User: The target is preprotein translocase subunit SecB from Microlunatus phosphovorus.

Target sequence: MPLSWEIDENLSANVDDEPTFVIDGEYEVRIFQELEDDGGNRKDIAEVSLNVGALYELPDGETGAGTYEEAEVAAFTHTTARLALYPYVRALVADMTVRLGLPGLLLPTMRVQIAAPAETSD

Starting minibinder: MILSVTILILVRVTLGDGRTYYSAAAFHFRRERDDGRDRLRAETRELDVFHEGLSPAVLRVIDAMERLRQ

Backbone model:
Amino acid sequence: MPLSWEIDENLSANVDDEPTFVIDGEYEVRIFQELEDDGGNRKDIAEVSLNVGALYELPDGETGAGTYEEAEVAAFTHTTARLALYPYVRALVADMTVRLGLPGLLLPTMRVQIAAPAETSD
Amino acid sequence: MILSVTILILVRVTLGDGRTYYSAAAFHFRRERDDGRDRLRAETRELDVFHEGLSPAVLRVIDAMERLRQ
Repeated sequence: MPLSWEIDENLSANVDDEPTFVIDGEYEVRIFQELEDDGGNRKDIAEVSLNVGALYELPDGETGAGTYEEAEVAAFTHTTARLALYPYVRALVADMTVRLGLPGLLLPTMRVQIAAPAETSD
Repeated sequence: MILSVTILILVRVTLGDGRTYYSAAAFHFRRERDDGRDRLRAETRELDVFHEGLSPAVLRVIDAMERLRQ
């Protein structure tokens, strides 16, 4: 029984709260079945909404907001932070769908052919 | 240079019949510099948020995240 899904991702950064730097991620995963009647209809099964915050603390005297240009923050947000947060999103979506008796939904890995295996986090 | 990272994840699942379930997870990573070496320590906590919506602890986490968005 195949399920279909759609995912929306929205990441932003807030550097106004020195000495902290916050990445805010919003993810919405909509899970549905396409109906066989050719009408383009679908049956909504579930919606998984995730709000993710990553609070980075910086050293005193090296204030984050005053030290970094907006373009540098944006690049960090959409590359480094995005890649760091996504595995947690993927894991929690799979966990919640299984716990609720749905077929487990495992989102695809985000990047390189050599996925980030668990042993690299030691 | 980054001293620590705290990751807070709040999850809401809404089923097709309108039932709603919540969960939360928090991860904390701290850089240690004892003798010129850098090391990350991780701490993982799960938060139980089923029943009546959200516990007071989870509500405090949500409020902090909303303030960071403002």

Model: All structures and binding effects here are predictions from computer models of the interface, not measurements.

User: Is it true that p.Arg12Gln with p.Leu15His in the binder would leave binding unaffected?

Model: No, predicted binding drops sharply, so the starting design remains the current lead. Binder Arg12, in the first strand, pairs backbones with target Ser49 and packs against it, while Leu15 grazes target Ile45, Ala46 and Leu102. The variant has no reliable pose, so neither mutation can be singled out.

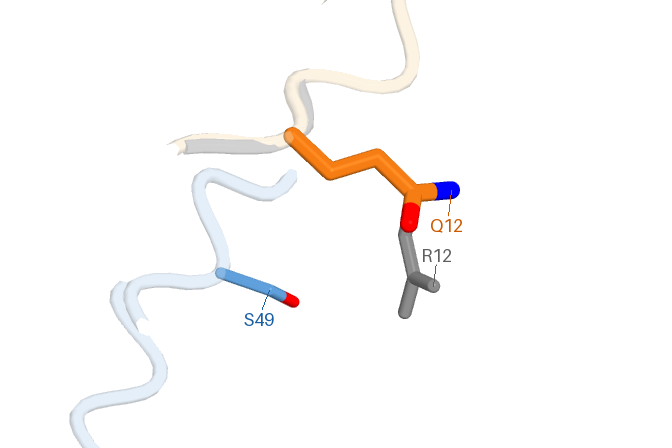
p.Arg12Gln beside target Ser49, with the old side chain gray, the new one orange and target residues blue. Each close-up shows one of several predicted models, with close polar atoms joined by dashes; the description keeps to bonds found in a majority of the models.

User: What would you expect from p.Thr6Leu, p.Tyr22Leu and p.Ser23Trp?

Model: Expect weaker binding, so the current lead stands. Binder position 6 keeps its backbone hydrogen bond to target Leu55, and position 22 makes no lasting contact either way. In the second strand, Trp23 adds target Leu92 to the Met96 contact that serine made. These contacts don't explain the loss.

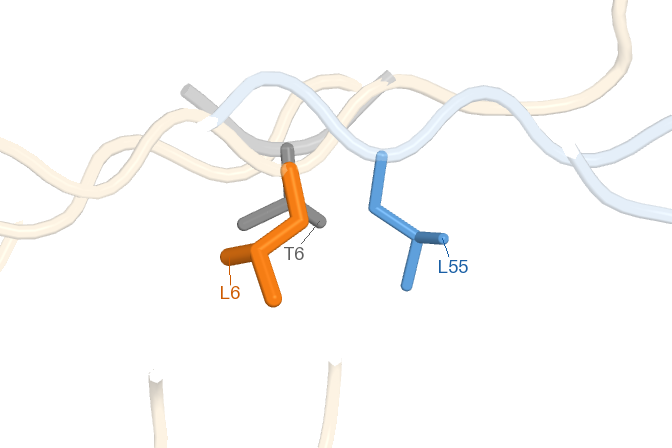
p.Thr6Leu next to target Leu55.

User: Is the variant with p.Thr6Trp and p.Val11Gln worth pursuing?

Model: No, it is predicted to bind far worse, with no dependable pose. In the current lead, Thr6 pairs with the backbone of target Leu55, and Val11 rests on target Leu50 and Leu92. A polar glutamine plausibly suits that greasy patch poorly, though the bulky tryptophan may contribute.

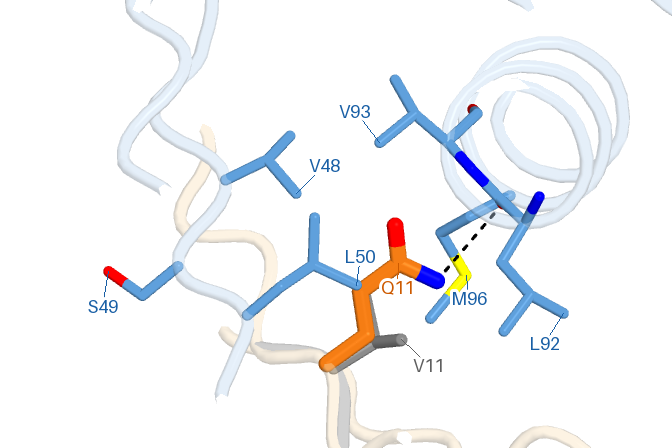
p.Val11Gln among target Val48, Leu50, Leu92 and Met96.

User: Are p.Phe27His and p.Phe29Ile likely to hurt the interaction?

Model: Yes, they likely hurt it, and both are dropped. Binder Phe27 lies against target Tyr88; histidine keeps that contact and adds a hydrogen bond. Position 29 only brushes Tyr88 either way, and binder Leu68 gains target Leu55. Perhaps the new bond doesn't repay the loss of a more hydrophobic ring.

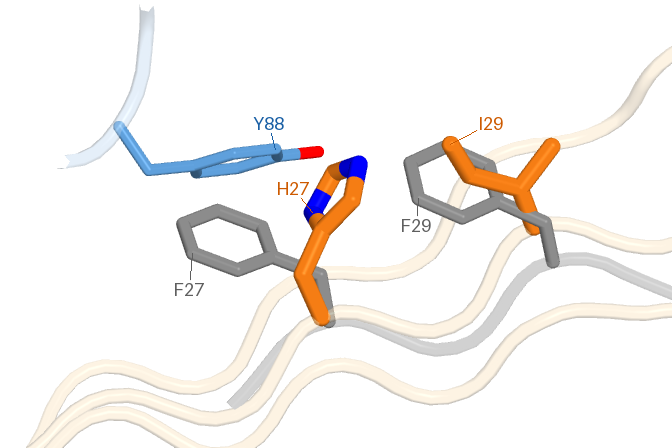
p.Phe27His and p.Phe29Ile near target Tyr88.

User: Would p.Val5Trp, p.Ala25Val and p.Leu68Tyr leave binding unaffected?

Model: No, modelled binding drops, and the current lead stays. Binder Trp5 touches target Tyr56 as valine did, and Val25 reaches target Leu92 better than alanine. In the binder's helix, however, Tyr68 only skims target Asp16 and Val22, where leucine packed on Val22, and Arg69 loses its hydrogen bond to target Asn51. A less well seated helix may be the cost.

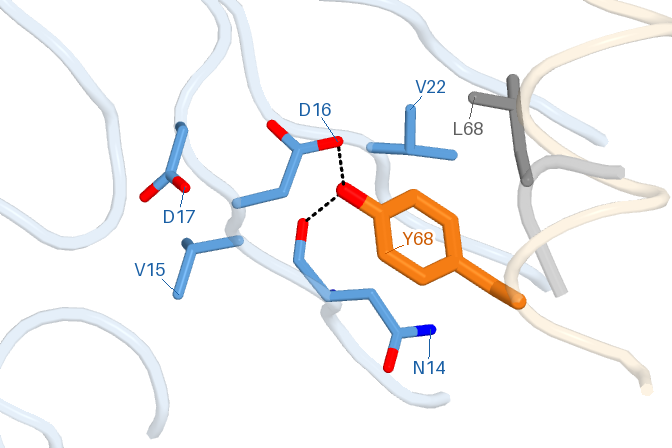
p.Leu68Tyr near target Asn14, Asp16 and Val22.

User: What should I expect from p.Leu8Phe, p.Tyr21Lys and p.Phe27Arg?

Model: Expect much weaker binding, with no credible pose, so none is kept. Binder Leu8 pairs with the backbone of target Gly53, while Tyr21 and Phe27 cover target Leu100 and Tyr88. Swapping both rings for charged side chains probably removes useful hydrophobic cover.

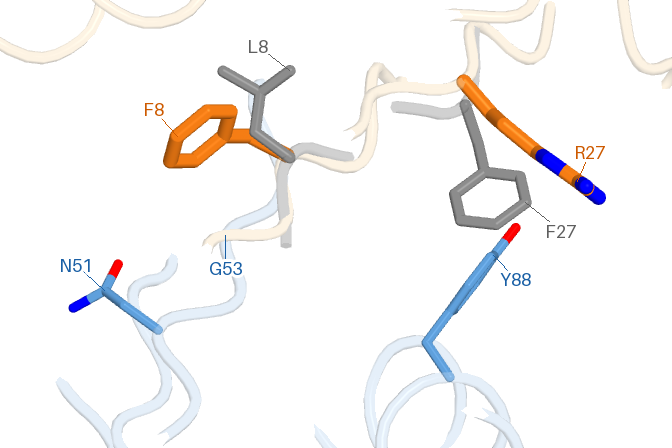
p.Leu8Phe and p.Phe27Arg with target Asn51, Gly53 and Tyr88.

User: Is p.Leu15Asp with p.Leu68Ile worth pursuing?

Model: No, predicted binding is far worse, and the pose becomes uncertain. Binder Leu15 sits lightly against target Ile45, Ala46 and Leu102, and Leu68 against target Val22. Aspartate would bring charge to a nonpolar spot, and isoleucine's branching suits helices less than leucine's, so either could matter.

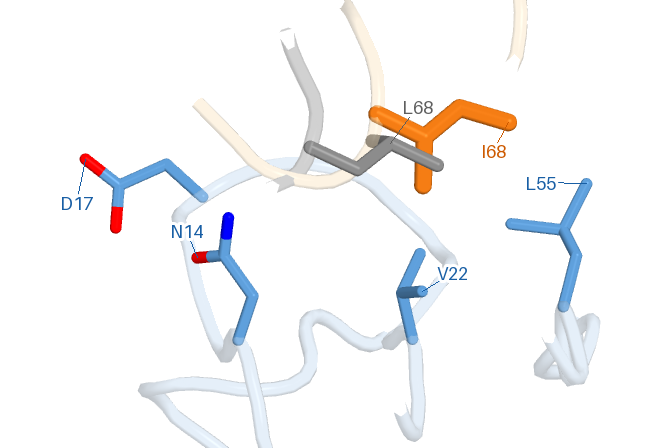
p.Leu68Ile near target Asn14, Val22 and Leu55.

User: Are p.Ile9Val and p.Arg69Tyr likely to hurt?

Model: Yes, they likely do, leaving the current lead in place. Binder Val9 keeps target Val52 and Leu92 but no longer reaches Tyr88. Binder Tyr69 leans on target Val22, giving up arginine's salt bridges to Asp24 and Glu26 and its hydrogen bond to Asn51. Binder Ile7 gains target Ala54, apparently too little to compensate.

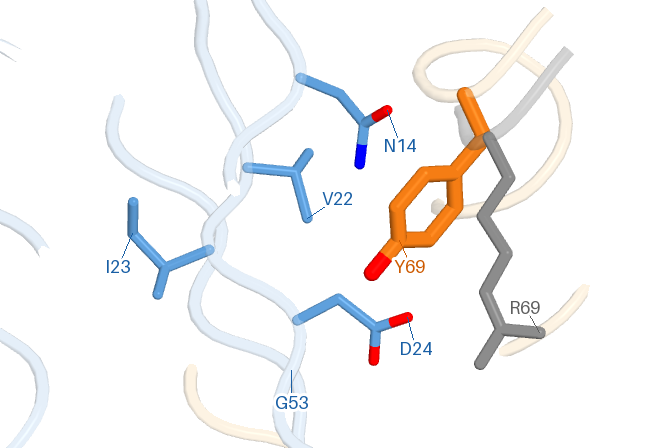
p.Arg69Tyr near target Val22 and Asp24, with the old binder overlaid on the new pose.

User: Is it true that p.Ser4Leu with p.Ala25Ile would leave binding unaffected?

Model: No, predicted binding rises, and this becomes the current lead. Binder position 4 trades serine's hydrogen bonds to target Glu57 for packing on Tyr56, and Ile25 settles on target Leu92, which alanine hardly reached. Nearby, binder Ile2 gains target Phe21, Val5 moves from target Tyr56 to pair with Leu55, and Leu3 leaves target Leu58 and Pro59. Added hydrophobic contact may explain the gain, though neither mutation is isolated.

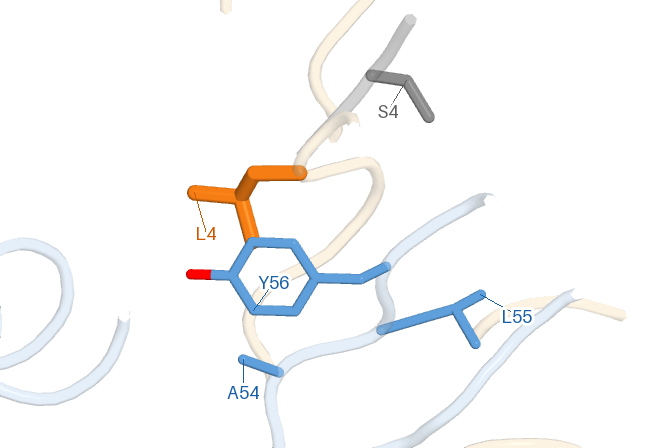
p.Ser4Leu beside target Ala54, Leu55 and Tyr56, with the old binder overlaid on the new pose.

User: What would you expect from p.Leu4Ser, p.Val13Asn and p.Phe27Trp?

Model: Expect far weaker binding and no trustworthy pose, so the current lead holds. Binder Leu4 and Phe27 lay against target Tyr56 and Tyr88, and Val13 nestled among target Val48, Met96 and Leu100. Serine allowed a pose in the starting design, which casts suspicion on the polar Asn13 or the larger Trp27.

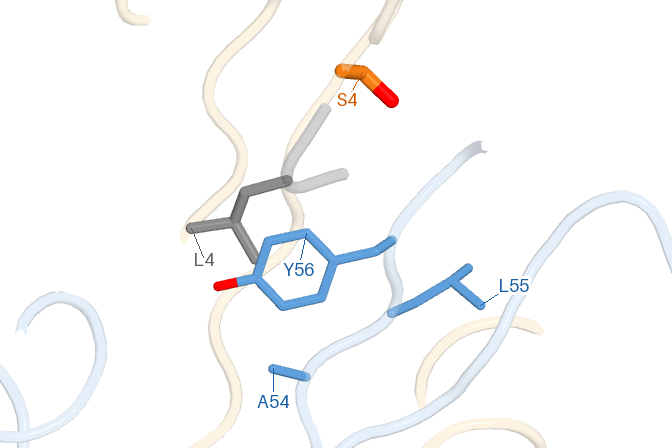
p.Leu4Ser near target Ala54, Leu55 and Tyr56, with the variant overlaid on the earlier pose.

User: Is p.Ile9Tyr with p.Leu68Gln worth pursuing?

Model: No, it is predicted to bind far worse. Binder Tyr9 retains target Val52, Tyr88 and Leu92, loses Leu50, and reaches Val89 and the backbone of Leu85. Binder Gln68 keeps target Asp24 but exchanges packing on Ala13 and Asn14 for a hydrogen bond to Ser12. Both add polar groups where aliphatic side chains may fit better.

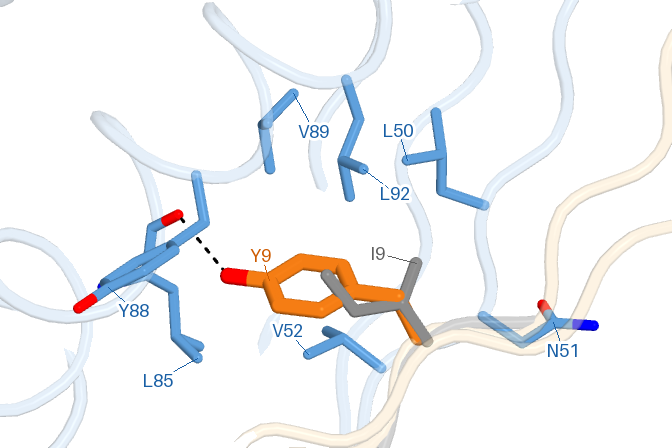
p.Ile9Tyr among target Leu50, Val52, Leu85, Tyr88, Val89 and Leu92.

User: Are p.Leu4Gln, p.Arg60Lys and p.Arg69Tyr likely to hurt?

Model: Yes, probably severely, and none is kept. The model finds no convincing pose. In the current lead, Leu4 packs on target Tyr56, Arg60 bonds to target Asp16 and Thr20, and Arg69 to target Asp24, Glu26 and Asn51. Tyrosine cannot replace Arg69's salt bridges, but all three sites change together.

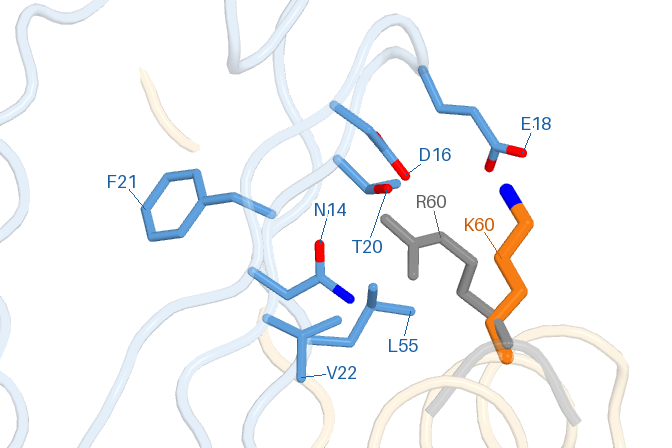
p.Arg60Lys near target Asp16, Glu18 and Thr20.

User: Would p.Gly16Ala with p.Arg60Lys leave binding unaffected?

Model: Yes, essentially unaffected in the prediction, so the current lead stays. In a binder loop, Ala16 keeps glycine's backbone bond to target Ile45 and adds packing there. Binder Lys60 moves the salt bridge from target Asp16 to Glu18 and lies against Thr20 and Leu55. Lysine thus seems tolerated, pointing to the other mutations in the previous round.

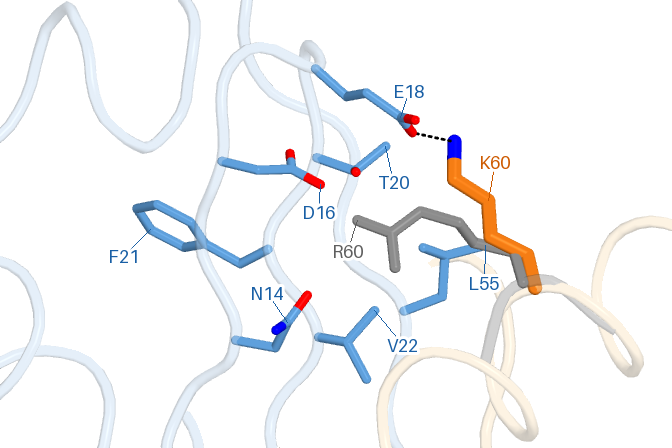
p.Arg60Lys with target Asp16, Glu18, Thr20 and Leu55.

User: What would you expect from p.Leu3Ile, p.Leu15Lys and p.Leu68Gln?

Model: Expect weaker binding, so these are set aside. Binder position 3 keeps its backbone bond to target Glu57. Binder Lys15 now touches target Leu100, while binder Tyr21 loses that contact. Binder Gln68 hydrogen-bonds to target Ser12 and Asn14 in place of leucine's packing on Ala13 and Asn14. Again, polar groups may be poor substitutes for hydrophobic contact.

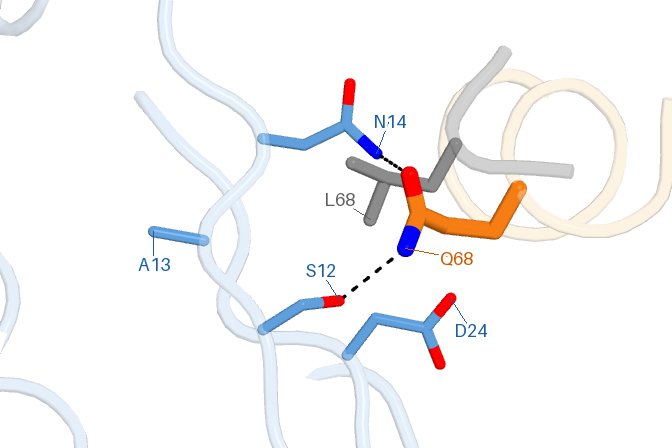
p.Leu68Gln beside target Ser12, Ala13, Asn14 and Asp24.

User: Is the variant with p.Leu3Met, p.Ala42Gly and p.Arg60Lys worth pursuing?

Model: Yes, it is predicted to bind better and becomes the current lead. Binder Met3 preserves the backbone bond to target Glu57, and position 42, in the third strand, stays off the target. Binder Lys60 rests on target Thr20 and Leu55 without arginine's bridge to Asp16. Binder Leu4, Thr6 and Leu68 gain target Ala54, Leu55 and Ser12 respectively, while Ile9 loses target Leu50. A slightly better overall fit is plausible, but the cause is unclear.

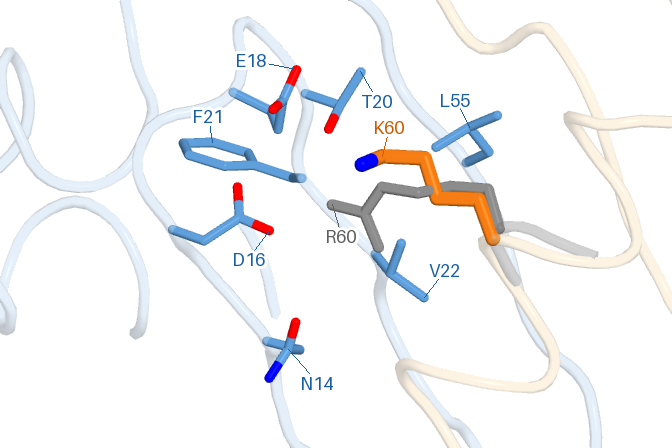
p.Arg60Lys amid target Asp16, Thr20 and Leu55.

User: Are p.Ser23Arg and p.Leu40Ile likely to hurt?

Model: No, they should actually help, and both join the current lead. Binder Ser23 scarcely met target Met96; arginine stretches across Leu92 and Met96 and forms a salt bridge with Asp95. That probably outweighs the like charge of nearby target Arg99 and the loosening of binder Lys60 from target Thr20 and binder Arg69 from target Asn51. Position 40 makes no persistent contact, though an effect through the fold remains possible.

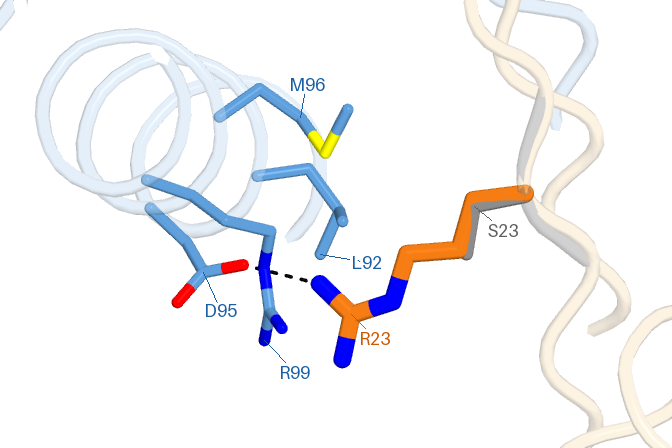
p.Ser23Arg with target Leu92, Asp95, Met96 and Arg99.

User: Is it true that p.Leu4Ser with p.Met65Phe would leave binding unaffected?

Model: No, computed binding falls steeply, so neither is kept. Binder Ser4 regains hydrogen bonds to target Glu57 but abandons Ala54 and Tyr56. Binder Met3 and Val5 pick up target Pro59 and Tyr56, yet Ile2 loses target Phe21 and Phe76, and Val5 unpairs from target Leu55. In the helix, Phe65 keeps only target Gly53, where flexible methionine also reached Asp24 and Asn51. Both regions appear to suffer.

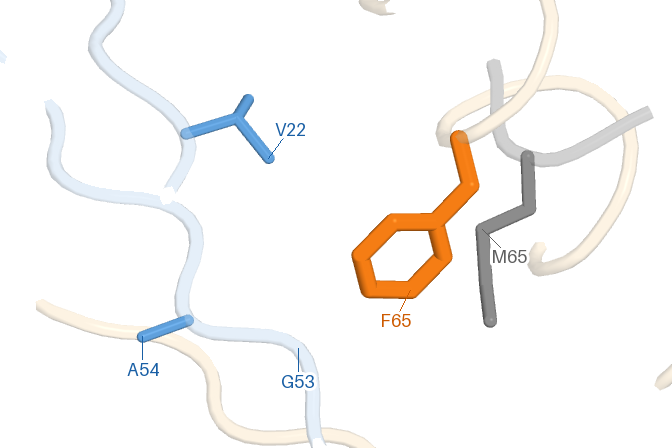
p.Met65Phe near target Val22, Gly53 and Ala54, with the old binder overlaid on the new pose.

User: What would you expect from p.Leu8Val and p.Val13Ile?

Model: Expect roughly unchanged binding, so the current lead remains. Binder Val8 still pairs with the backbone of target Gly53, and Ile13 touches target Val48, Met96 and Leu100 just as valine did. Both are hydrophobic residues well suited to a strand.

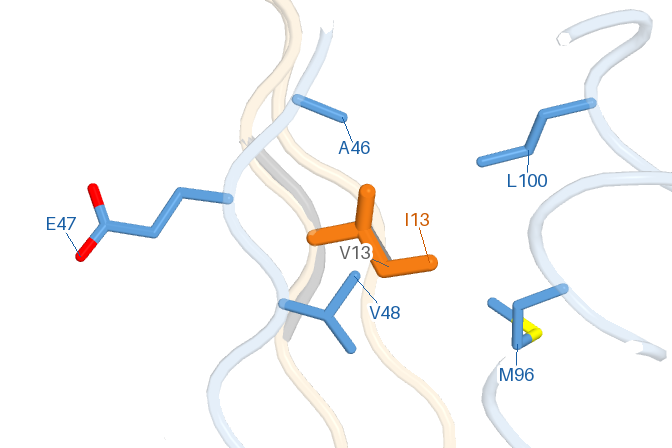
p.Val13Ile among target Val48, Met96 and Leu100.

User: Is the variant with p.Met1Leu, p.Val5Pro and p.Val61Ala worth pursuing?

Model: No, predicted binding is far worse. Binder Pro5 touches target Ala54 and Tyr56 but, lacking an amide hydrogen, loses valine's backbone bond to Leu55. Binder Ile2 comes away from target Phe21, Tyr56 and Phe76, and Leu1 loses methionine's faint contacts. In the helix, Ala61 no longer reaches target Val22 and Gly53. Disrupted strand pairing and lost packing probably both count.

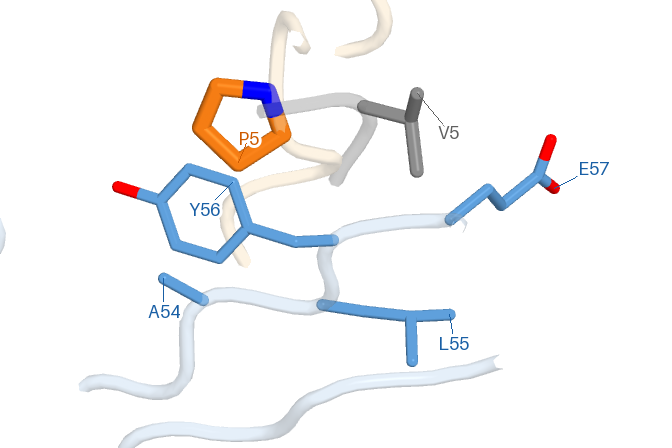
p.Val5Pro beside target Ala54, Leu55, Tyr56 and Glu57.

User: Which design is best overall, and what does this target want?

Model: The best carries p.Leu3Met, p.Ser4Leu, p.Ser23Arg, p.Ala25Ile, p.Leu40Ile, p.Ala42Gly and p.Arg60Lys. It is predicted to bind far better than the start, with a confidently modelled interface.

Its sequence: MIMLVTILILVRVTLGDGRTYYRAIAFHFRRERDDGRDRIRGETRELDVFHEGLSPAVLKVIDAMERLRQ

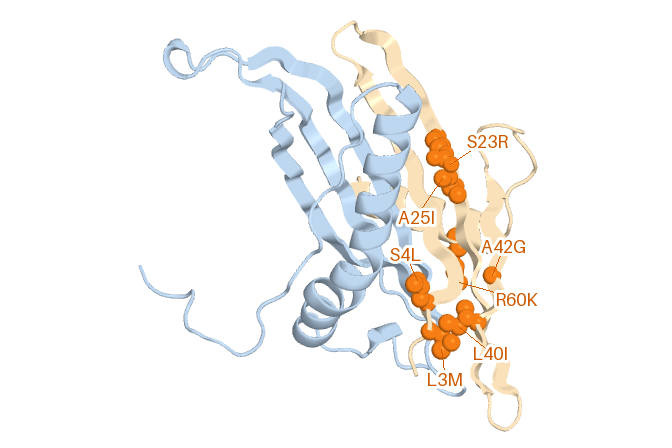
The final complex, with the target pale blue, the binder pale orange and side chains differing from the start as orange spheres.

The predictions favor a binder strand, roughly positions 3 to 14, paired with the target's backbone from Glu57 to Glu47. Along it they favor aliphatic side chains: Ile2 and Leu4 around target Tyr56, Ile9 and Val11 against target Leu92, and valine or isoleucine at 13 beside target Val48, Met96 and Leu100.

On the second strand, they favor Tyr21, Ile25 and Phe27 covering target Leu100, Leu92 and Tyr88, with Arg23 reaching target Asp95. On the helix, they favor Val61, Met65 and Leu68 for packing, and lysine or arginine at 60 near target Asp16 and Glu18. Arg69 is retained too, although its salt bridges are not evident in the final model.

They disfavor proline in the paired strand, polar or charged replacements at 4, 11, 13, 15, 21, 27 and 68, and aromatic rings at 9, 65 and 69. Those mutations all came in combinations, so each warning is an inference.